Mutations in a nanobody modelled against a DUF6894 domain-containing protein

Target, a DUF6894 domain-containing protein from Alphaproteobacteria: MPKYFIDVAEGTHFIEDEVGTILPDRESGRQVALQSLSDMIKEDLPTGENQTFIATVRDEQGEESYCAKITLSARSSTPLA

Starting nanobody (VHH), numbered sequentially along the chain: QVQLVESGGGLVQPGRSLRLSCAASGYTYRISWMAWYRQAPGKQRELVASILNDTLINYADSVKGRFTISRDNGKNTVYLQMNSLKPEDTAVYYCNVLVGRYWGQGTQVTVSS

Computed backbone of the complex, before any changes:
């Protein structure tokens, strides 16, 4: 069963997956990455005008097979204090 | 902020069973990824079992048929039922949520005759 490595990032915080996990296929890796981003957002909901959440799936050869990025870009209709 | 509370580790004889629990608190939503990893002395941390929601359950080959991962939907709690324990299962067992992001402090499982 293939092994995948799922790195996550939130702003400047990066966590490389050095251990990996065993998943049956690439589609499972994509599902884990997307659901992990959803969990991160629910937990850490952006506190600023710009926030980036990234989940990256790497295979055993080190090749990226999937990358998902969620960006908050917000602008106030009045000047920021 | 997520906090993980692990329990259920201990010293047992070969062939016995243990049940590990890990409660994730500080969440207002159901956590999608929950997993158990283990690390024996001098070895790298390895996946034991994972569960994504209720749909994707995977086991390391070394524990298939002996260990069962499960979760309580109402509590953000993941369990590991460990049957037919062997000395080779001796390790610190770690709870993981949000795929590698949050780790428990670990609970020692020792299987010794």
């Amino acid at each position: 069963m293939p092994k995948y490595f799922i790195d996550v990032a939130e702003g400047t915080h990066f966590i490389e997956d050095e251990v990996g996990t065993i998943l049956p296929d690439r589609e499972s890796g994509r599902q884990v990455a997307l659901q992990s981003l959803s969990d991160m957002i629910k937990e850490d909901l952006p506190t600023g005008e710009n926030q980036t959440f990234i989940a990256t799936v790497r295979d055993e050869q080190g090749e990226e097979s999937y990358c998902a990025k969620i960006t908050l870009s917000a602008r106030s209709s009045t000047p920021l204090a | 902020q997520v906090q993980l509370v692990e329990s259920g580790g201990g010293l047992v004889q070969p062939g016995r069973s243990l049940r590990l629990s890990c409660a994730a608190s500080g969440y207002t939503y159901r956590i999608s990824w929950m997993a158990w990893y283990r690390q024996a002395p001098g070895k790298q941390r390895e996946l034991v079992a994972s569960i994504l929601n209720d749909t994707l359950i995977n086991y390391a080959d070394s524990v298939k048929g002996r260990f069962t991962i499960s979760r309580d939907n109402g509590k953000n709690t993941v369990y590991l039922q460990m049957n037919s324990l062997k000395p080779e299962d001796t390790a610190v067992y770690y709870c993981n949520v949000l795929v590698g992001r949050y780790w428990g402090q670990g609970t020692q499982v020792t299987v010794s005759s």

All structures and binding outcomes here are computed predictions, with no experimental measurement behind them.

Candidate 1. S32T alters a CDR1 serine that hydrogen-bonds to Q35 and D39 on the target's helix. In the model, the mutant looks like a wash against the starting design, which remains the incumbent. Threonine keeps the bonds to target D39 but loses contact with Q35, while binder R101 and Y102 gain polar contacts with target E43. A small hydroxyl-bearing side chain seems to serve in either form.

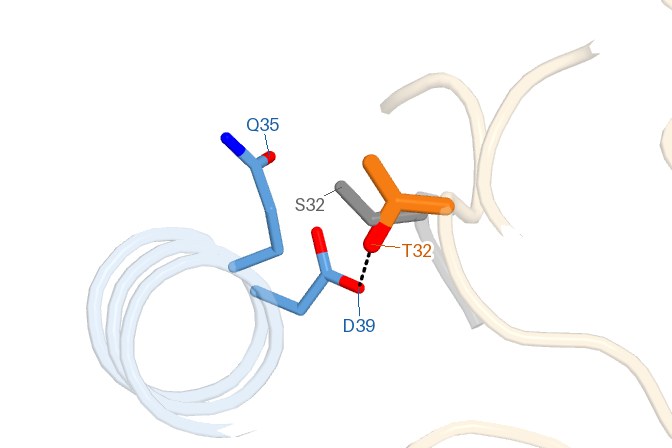
Binder mutation S32T beside target Q35 and D39, with the old side chain in gray, the new one in orange and target residues in blue. Only one of the repeated predictions is pictured each time, with dashes for its possible hydrogen bonds; a bond that most other predictions lack is treated as absent in the text.

Candidate 2. Y27K replaces a CDR1 tyrosine that only grazes target E43. Introduced into the binder, it gives a predicted affinity that is conserved, and the incumbent stands. The lysine forms a salt bridge with E43, while binder L56 loses contact with target P24. Exposed charge pairs often gain little over their interactions with water, which may apply here.

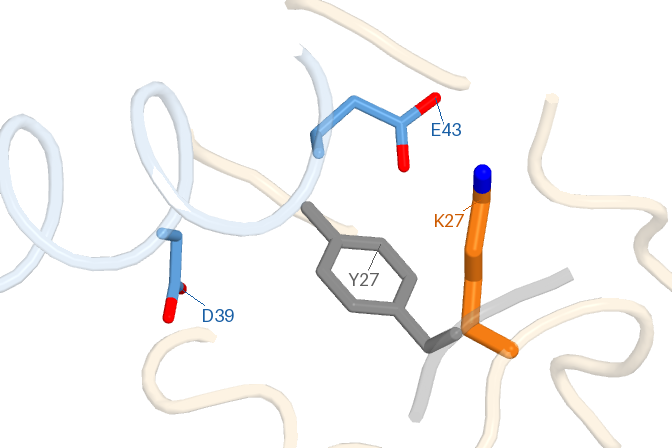
Y27K, with target D39 and E43.

Candidate 3. Y27R puts arginine in place of the same tyrosine at the edge of target E43. The variant is expected to bind about as well as the incumbent and is not retained. Arginine lies against E43 and forms a salt bridge with it, and binder L98 and Y102 also engage that glutamate. As with lysine, pairing with this charge brings no evident benefit.

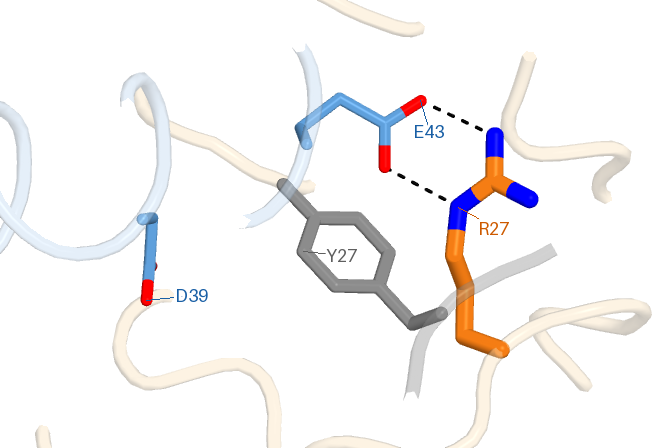
Y27R, with target D39 and E43.

Candidate 4. L52Y changes a CDR2 leucine that rests against Q31, V32 and Q35 of the target helix. The mutant looks like a step backward in the prediction and is discarded. The model cannot place this binder on the target reliably, so there are no new contacts to interpret. The ring may be too large for the space that leucine fills.

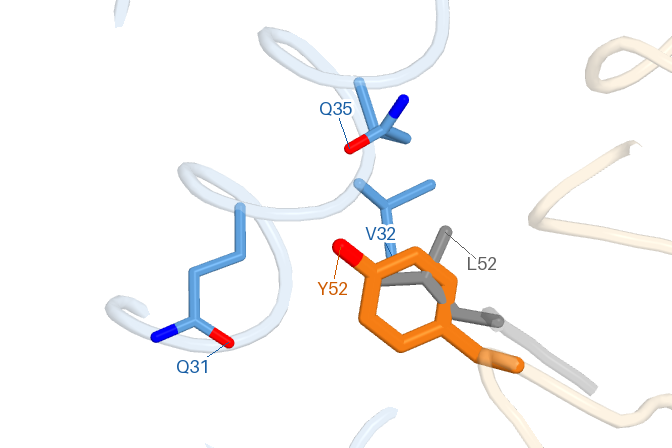
L52Y, with target Q31, V32 and Q35.

Candidate 5. V99L lengthens a CDR3 side chain that touches target I6, on a strand, and S36, on the helix. The resulting predicted affinity is improved, and this candidate becomes the incumbent. Leucine keeps those contacts and also reaches target V8 and M40, probably filling a hydrophobic pocket between strand and helix more completely. Elsewhere, binder Y27 gains a hydrogen bond to the backbone of target D39 and binder R101 pairs with target E43, while binder S32 loses its bond to target Q35.

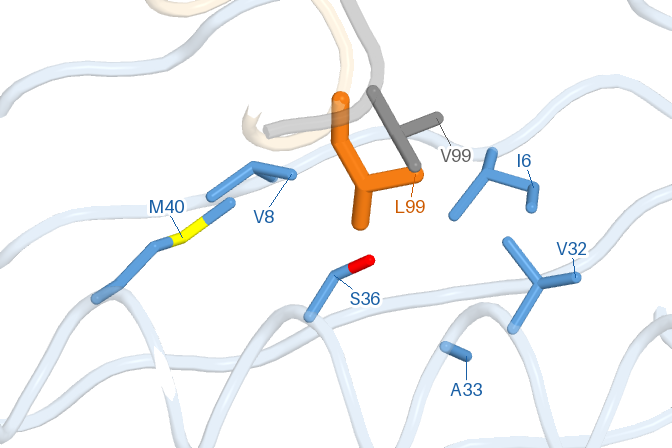
V99L, with target I6, V8, V32, A33, S36 and M40.

Candidate 6. Y29Q and L56W are made together. Binder Y29, in CDR1, lies against target K42, and binder L56, in CDR2, against target P24 and S28. The variant is predicted to bind less tightly than the incumbent and is dropped. Glutamine still touches K42, but tryptophan leaves P24 for target E27, S28 and Q31, and a hydrogen bond from binder N53 to target Q35 disappears. The larger ring may disturb CDR2, although the cost cannot be assigned to either mutation.

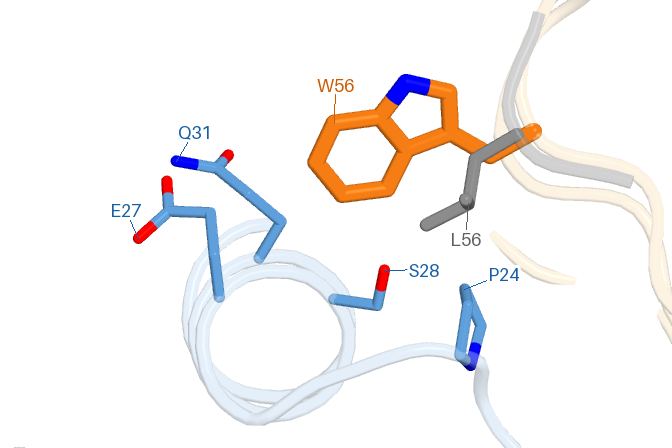
L56W, with target P24, E27, S28 and Q31.

Candidate 7. L52D places a charge at the CDR2 position whose leucine touches target Q31, V32 and Q35. By prediction, the mutant is a setback, so leucine stays. Aspartate reaches only V32, and binder S32 no longer rests against target Q35. A short carboxylate is probably a poor partner for valine. Together with the tyrosine result, this suggests a site suited to a nonpolar side chain of moderate size.

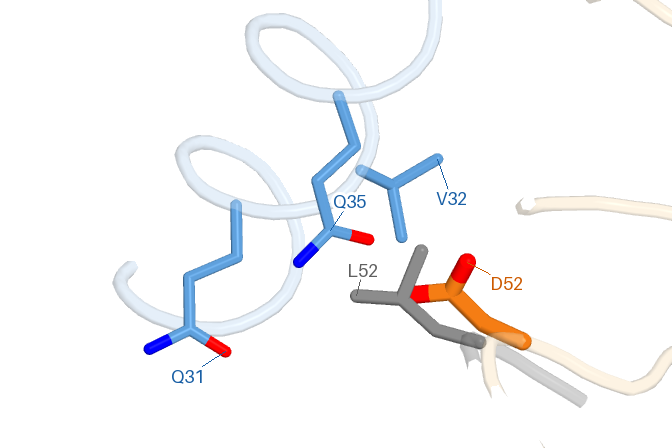
L52D, with target Q31, V32 and Q35.

Candidate 8. N58T replaces a CDR2 asparagine in contact with target loop residues M1 and L23. Introduced into the binder, it improves the computed affinity and joins V99L in the incumbent. Threonine keeps both contacts, adds target I22 and hydrogen-bonds to that residue's backbone. Its methyl and hydroxyl groups plausibly suit a loop that offers both nonpolar side chains and an accessible main chain.

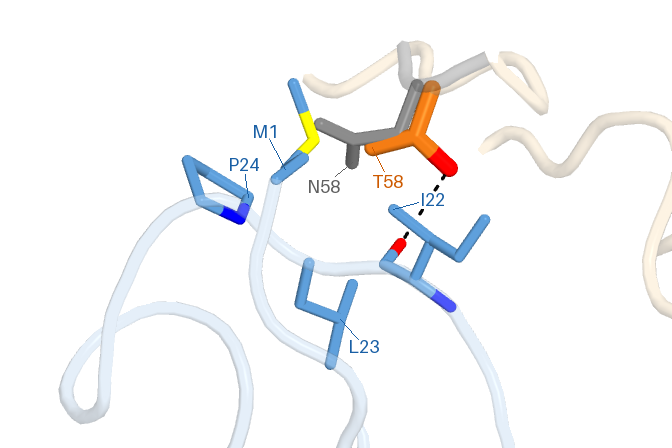
N58T, with target M1, I22, L23 and P24.

Candidate 9. L98H changes a CDR3 leucine lying against D39 and M40 of the target helix. The variant is expected to bind less tightly than the incumbent and is set aside. Histidine touches the same residues, but binder Y27 loses its hold on target D39, and binder Y29 takes over the backbone hydrogen bond. A polar ring may suit the methionine less well, and the CDR1 rearrangement may add to the cost.

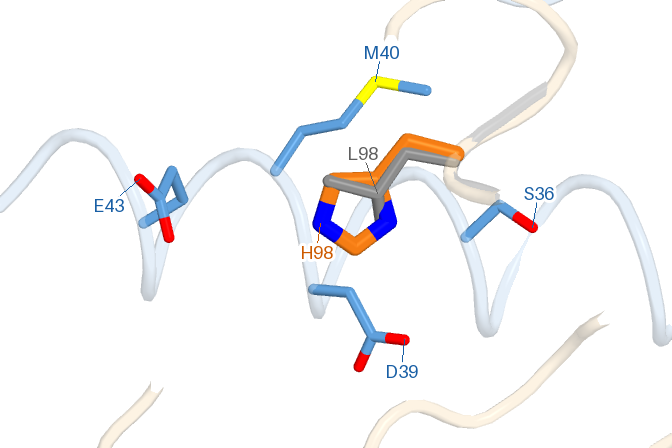
L98H, with target S36, D39, M40 and E43.

Candidate 10. L98F and Y102L are combined in CDR3. Binder L98 touches target D39 and M40, and binder Y102 lies against target E43 and hydrogen-bonds to it. In the model, the double mutant looks like an improvement, and both mutations enter the incumbent. Phenylalanine keeps the contacts with D39 and M40, whereas L102 makes no lasting contact with the target. Binder V2 now meets target E43, and binder Y27 reaches target K42. An aromatic ring against methionine is a plausible source of the gain, but neither mutation is tested alone.

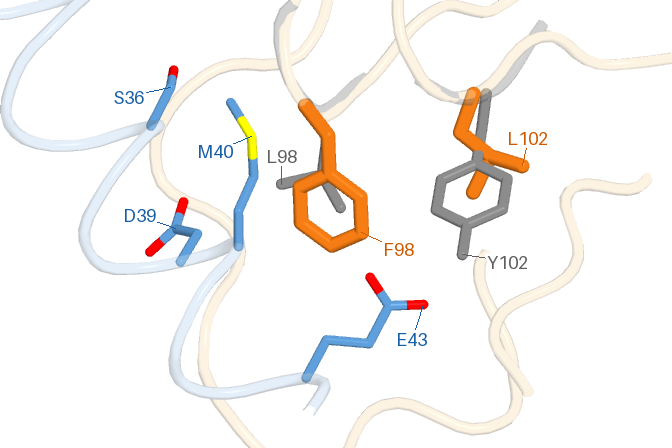
L98F and Y102L, with target S36, D39, M40 and E43.

Candidate 11. F98H exchanges the phenyl ring resting on target D39 and M40 for an imidazole. It gives a predicted affinity that is severely compromised, and phenylalanine is kept. Histidine leaves both residues and hydrogen-bonds to target E43. Binder Y29 again displaces Y27 at target D39, and binder V2 loses E43. A ring alone is evidently not enough, and the position seems to need a nonpolar one.

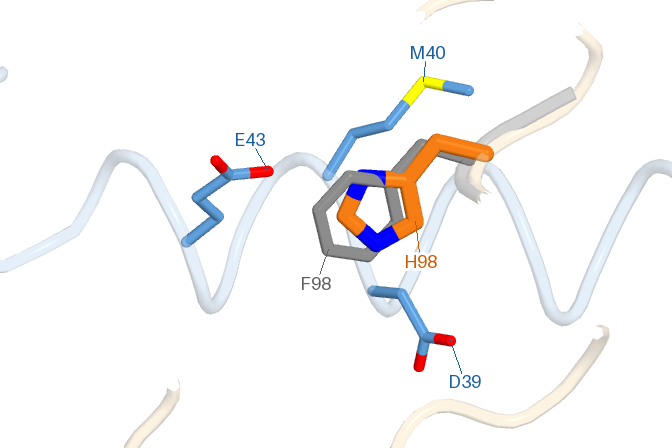
F98H, with target D39, M40 and E43.

Candidate 12. F98G removes the side chain that covers target D39 and M40. The variant should, by computation, bind less tightly than the incumbent, and it is not retained. Glycine has no persistent target contact, and the same exchange of binder Y27 for Y29 follows. A large hydrophobic residue at binder position 98 may therefore both cover the methionine and support the arrangement of CDR1.

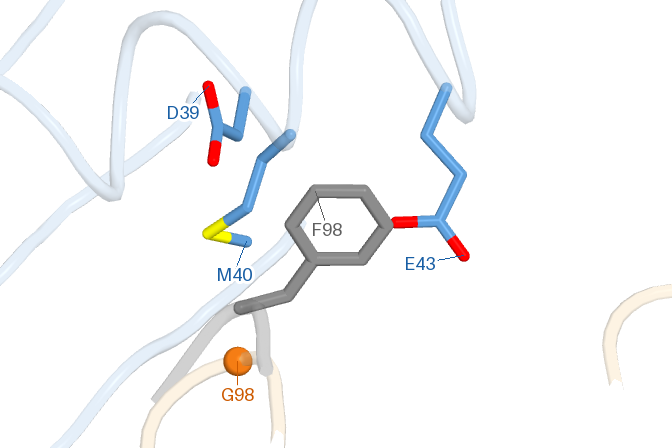
F98G, with target D39, M40 and E43.

Candidate 13. S32D alters the CDR1 serine that touches target Q35 and hydrogen-bonds to target D39 through both side chain and backbone. The mutant is a predicted step backward, leaving the incumbent unchanged. The backbone bond survives, but the hydroxyl bond is lost and the new carboxylate sits close to that of D39. Repulsion between like charges is the likely penalty, one that serine and threonine avoid.

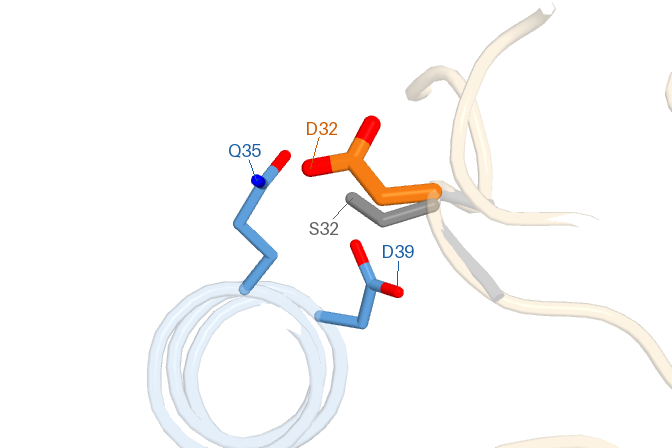
S32D, with target Q35 and D39.

Candidate 14. S32R is paired with L52I. Binder S32 engages target Q35 and D39, and binder L52 now touches target Q31 and V32. Together the mutations sharply reduce the predicted affinity, and neither is carried forward. Arginine forms a salt bridge with D39 but also approaches the positive charge of target K42. Isoleucine keeps V32 and trades Q31 for Q35. Charge repulsion, crowding or the altered branching at position 52 could each contribute, and this candidate does not separate them.

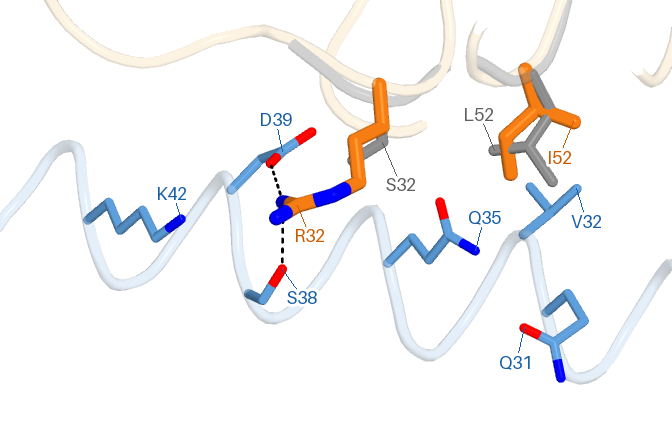
S32R and L52I, with target Q31, V32, Q35, S38, D39 and K42.

Candidate 15. Y27F removes the hydroxyl from a CDR1 tyrosine that now hydrogen-bonds to the backbone of target D39 and lies against D39, K42 and E43. The variant is expected to bind less tightly than the incumbent, so tyrosine stays. Phenylalanine retains only E43, binder Y29 moves onto D39, and binder R101 loses its salt bridge to E43. The hydroxyl appears to anchor the ring. Lysine and arginine may have been tolerated here because they were tried before that anchor formed.

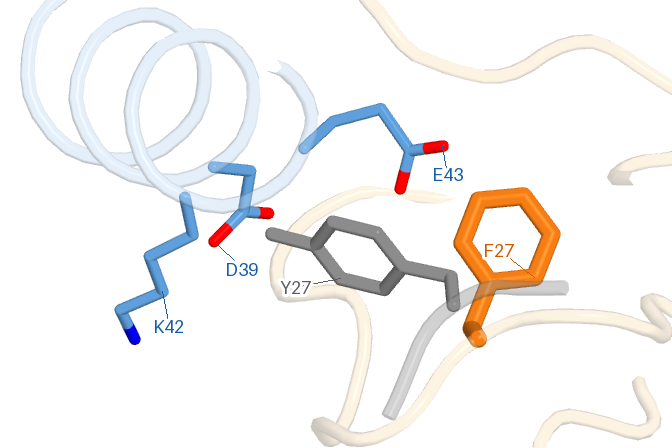
Y27F, with target D39, K42 and E43.

Candidate 16. L99W enlarges the CDR3 leucine seated among target I6, V8, S36 and M40. In the prediction, the mutant looks like a large step backward and is discarded. Tryptophan keeps I6 and hydrogen-bonds to its backbone, but turns toward target T21 and V32 and gives up V8, S36 and M40. The pocket appears to have room for more than valine, though not for an indole.

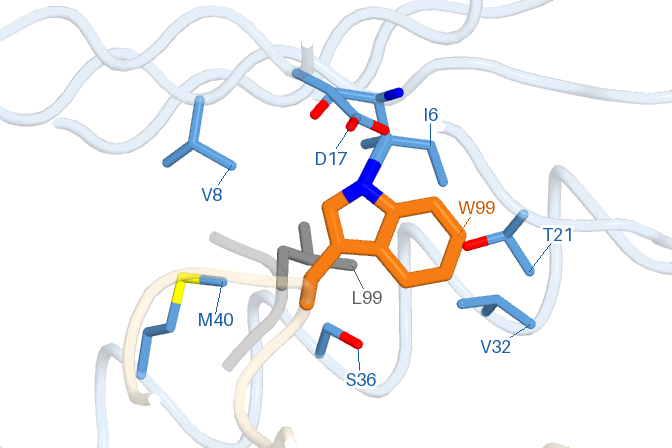
L99W, with target I6, V8, D17, T21, V32, S36 and M40.

Candidate 17. W33L shrinks a CDR1 tryptophan that rests on target V32. Introduced into the binder, it gives a modelled affinity that is compromised, and tryptophan is kept. Leucine still touches V32, while binder T58 loses target M1. These small changes do not clearly explain the result, although the broader ring may bury more surface or brace its neighbours.

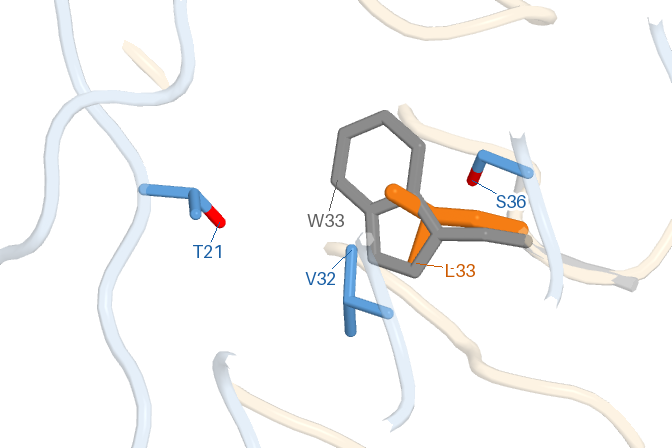
W33L, with target T21, V32 and S36.

Candidate 18. T55G in CDR2 and L102R in CDR3 replace binder residues that have no stable contact with the target. The variant is predicted to bind as well as the incumbent, which remains in place. Glycine stays out of contact, arginine forms a salt bridge with target E43, and the backbone of binder V2 hydrogen-bonds to the same glutamate. Unless the mutations offset each other, another positive charge at E43 again adds little.

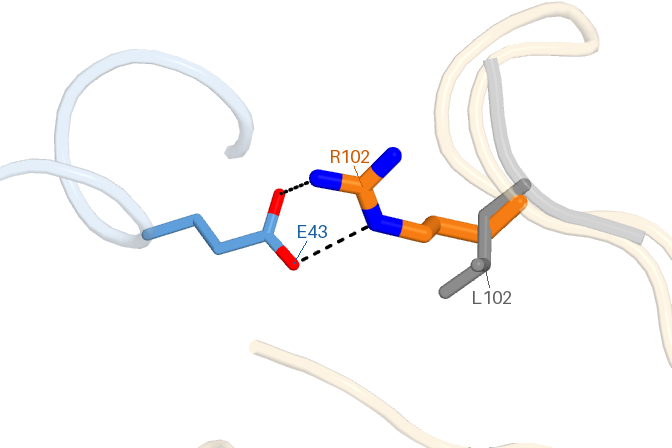
L102R, with target E43.

The best design overall is candidate 10, which carries N58T, L98F, V99L and Y102L. It has a confidently modelled interface and is predicted to bind far better than the starting nanobody.

Final sequence: QVQLVESGGGLVQPGRSLRLSCAASGYTYRISWMAWYRQAPGKQRELVASILNDTLITYADSVKGRFTISRDNGKNTVYLQMNSLKPEDTAVYYCNVFLGRLWGQGTQVTVSS

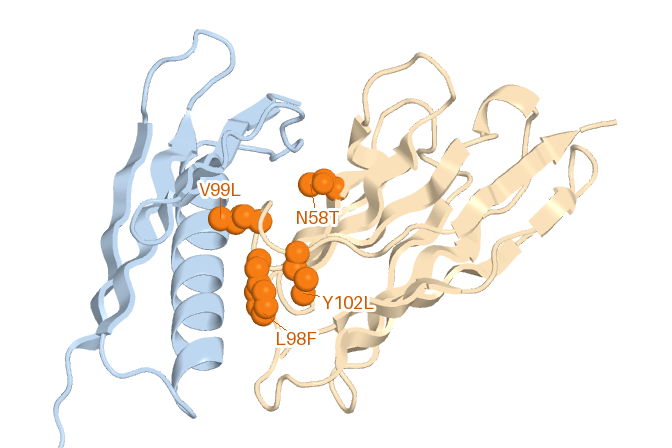
The whole final complex, with the target in pale blue, the binder in pale orange and the side chains that differ from the start as orange spheres.

Against this target, the predictions favor well-fitted hydrophobic side chains in CDR3. Leucine at binder position 99 suits the pocket formed by target I6, V8, S36 and M40 better than valine or tryptophan. Position 98 favors a large nonpolar residue over target D39 and M40, with phenylalanine in the best design and histidine and glycine disfavored. Further along the target helix, V32 is best met by tryptophan at binder position 33 and leucine at 52, where tyrosine and aspartate are to be avoided.

The favored polar contacts come from neutral hydroxyl groups: serine or threonine at binder position 32 for the target D39 side chain, tyrosine at 27 for the D39 backbone, and threonine at 58 for the backbone of target I22. Binder R101, with salt bridges to target E10 and E43, and framework residues Y37 and L47, on the target loop from V19 to I22, also carry the modelled interface but are not varied. The predictions argue against an acidic residue at binder position 32, give no support to arginine there, and show no gain from further positive charges directed at target E43.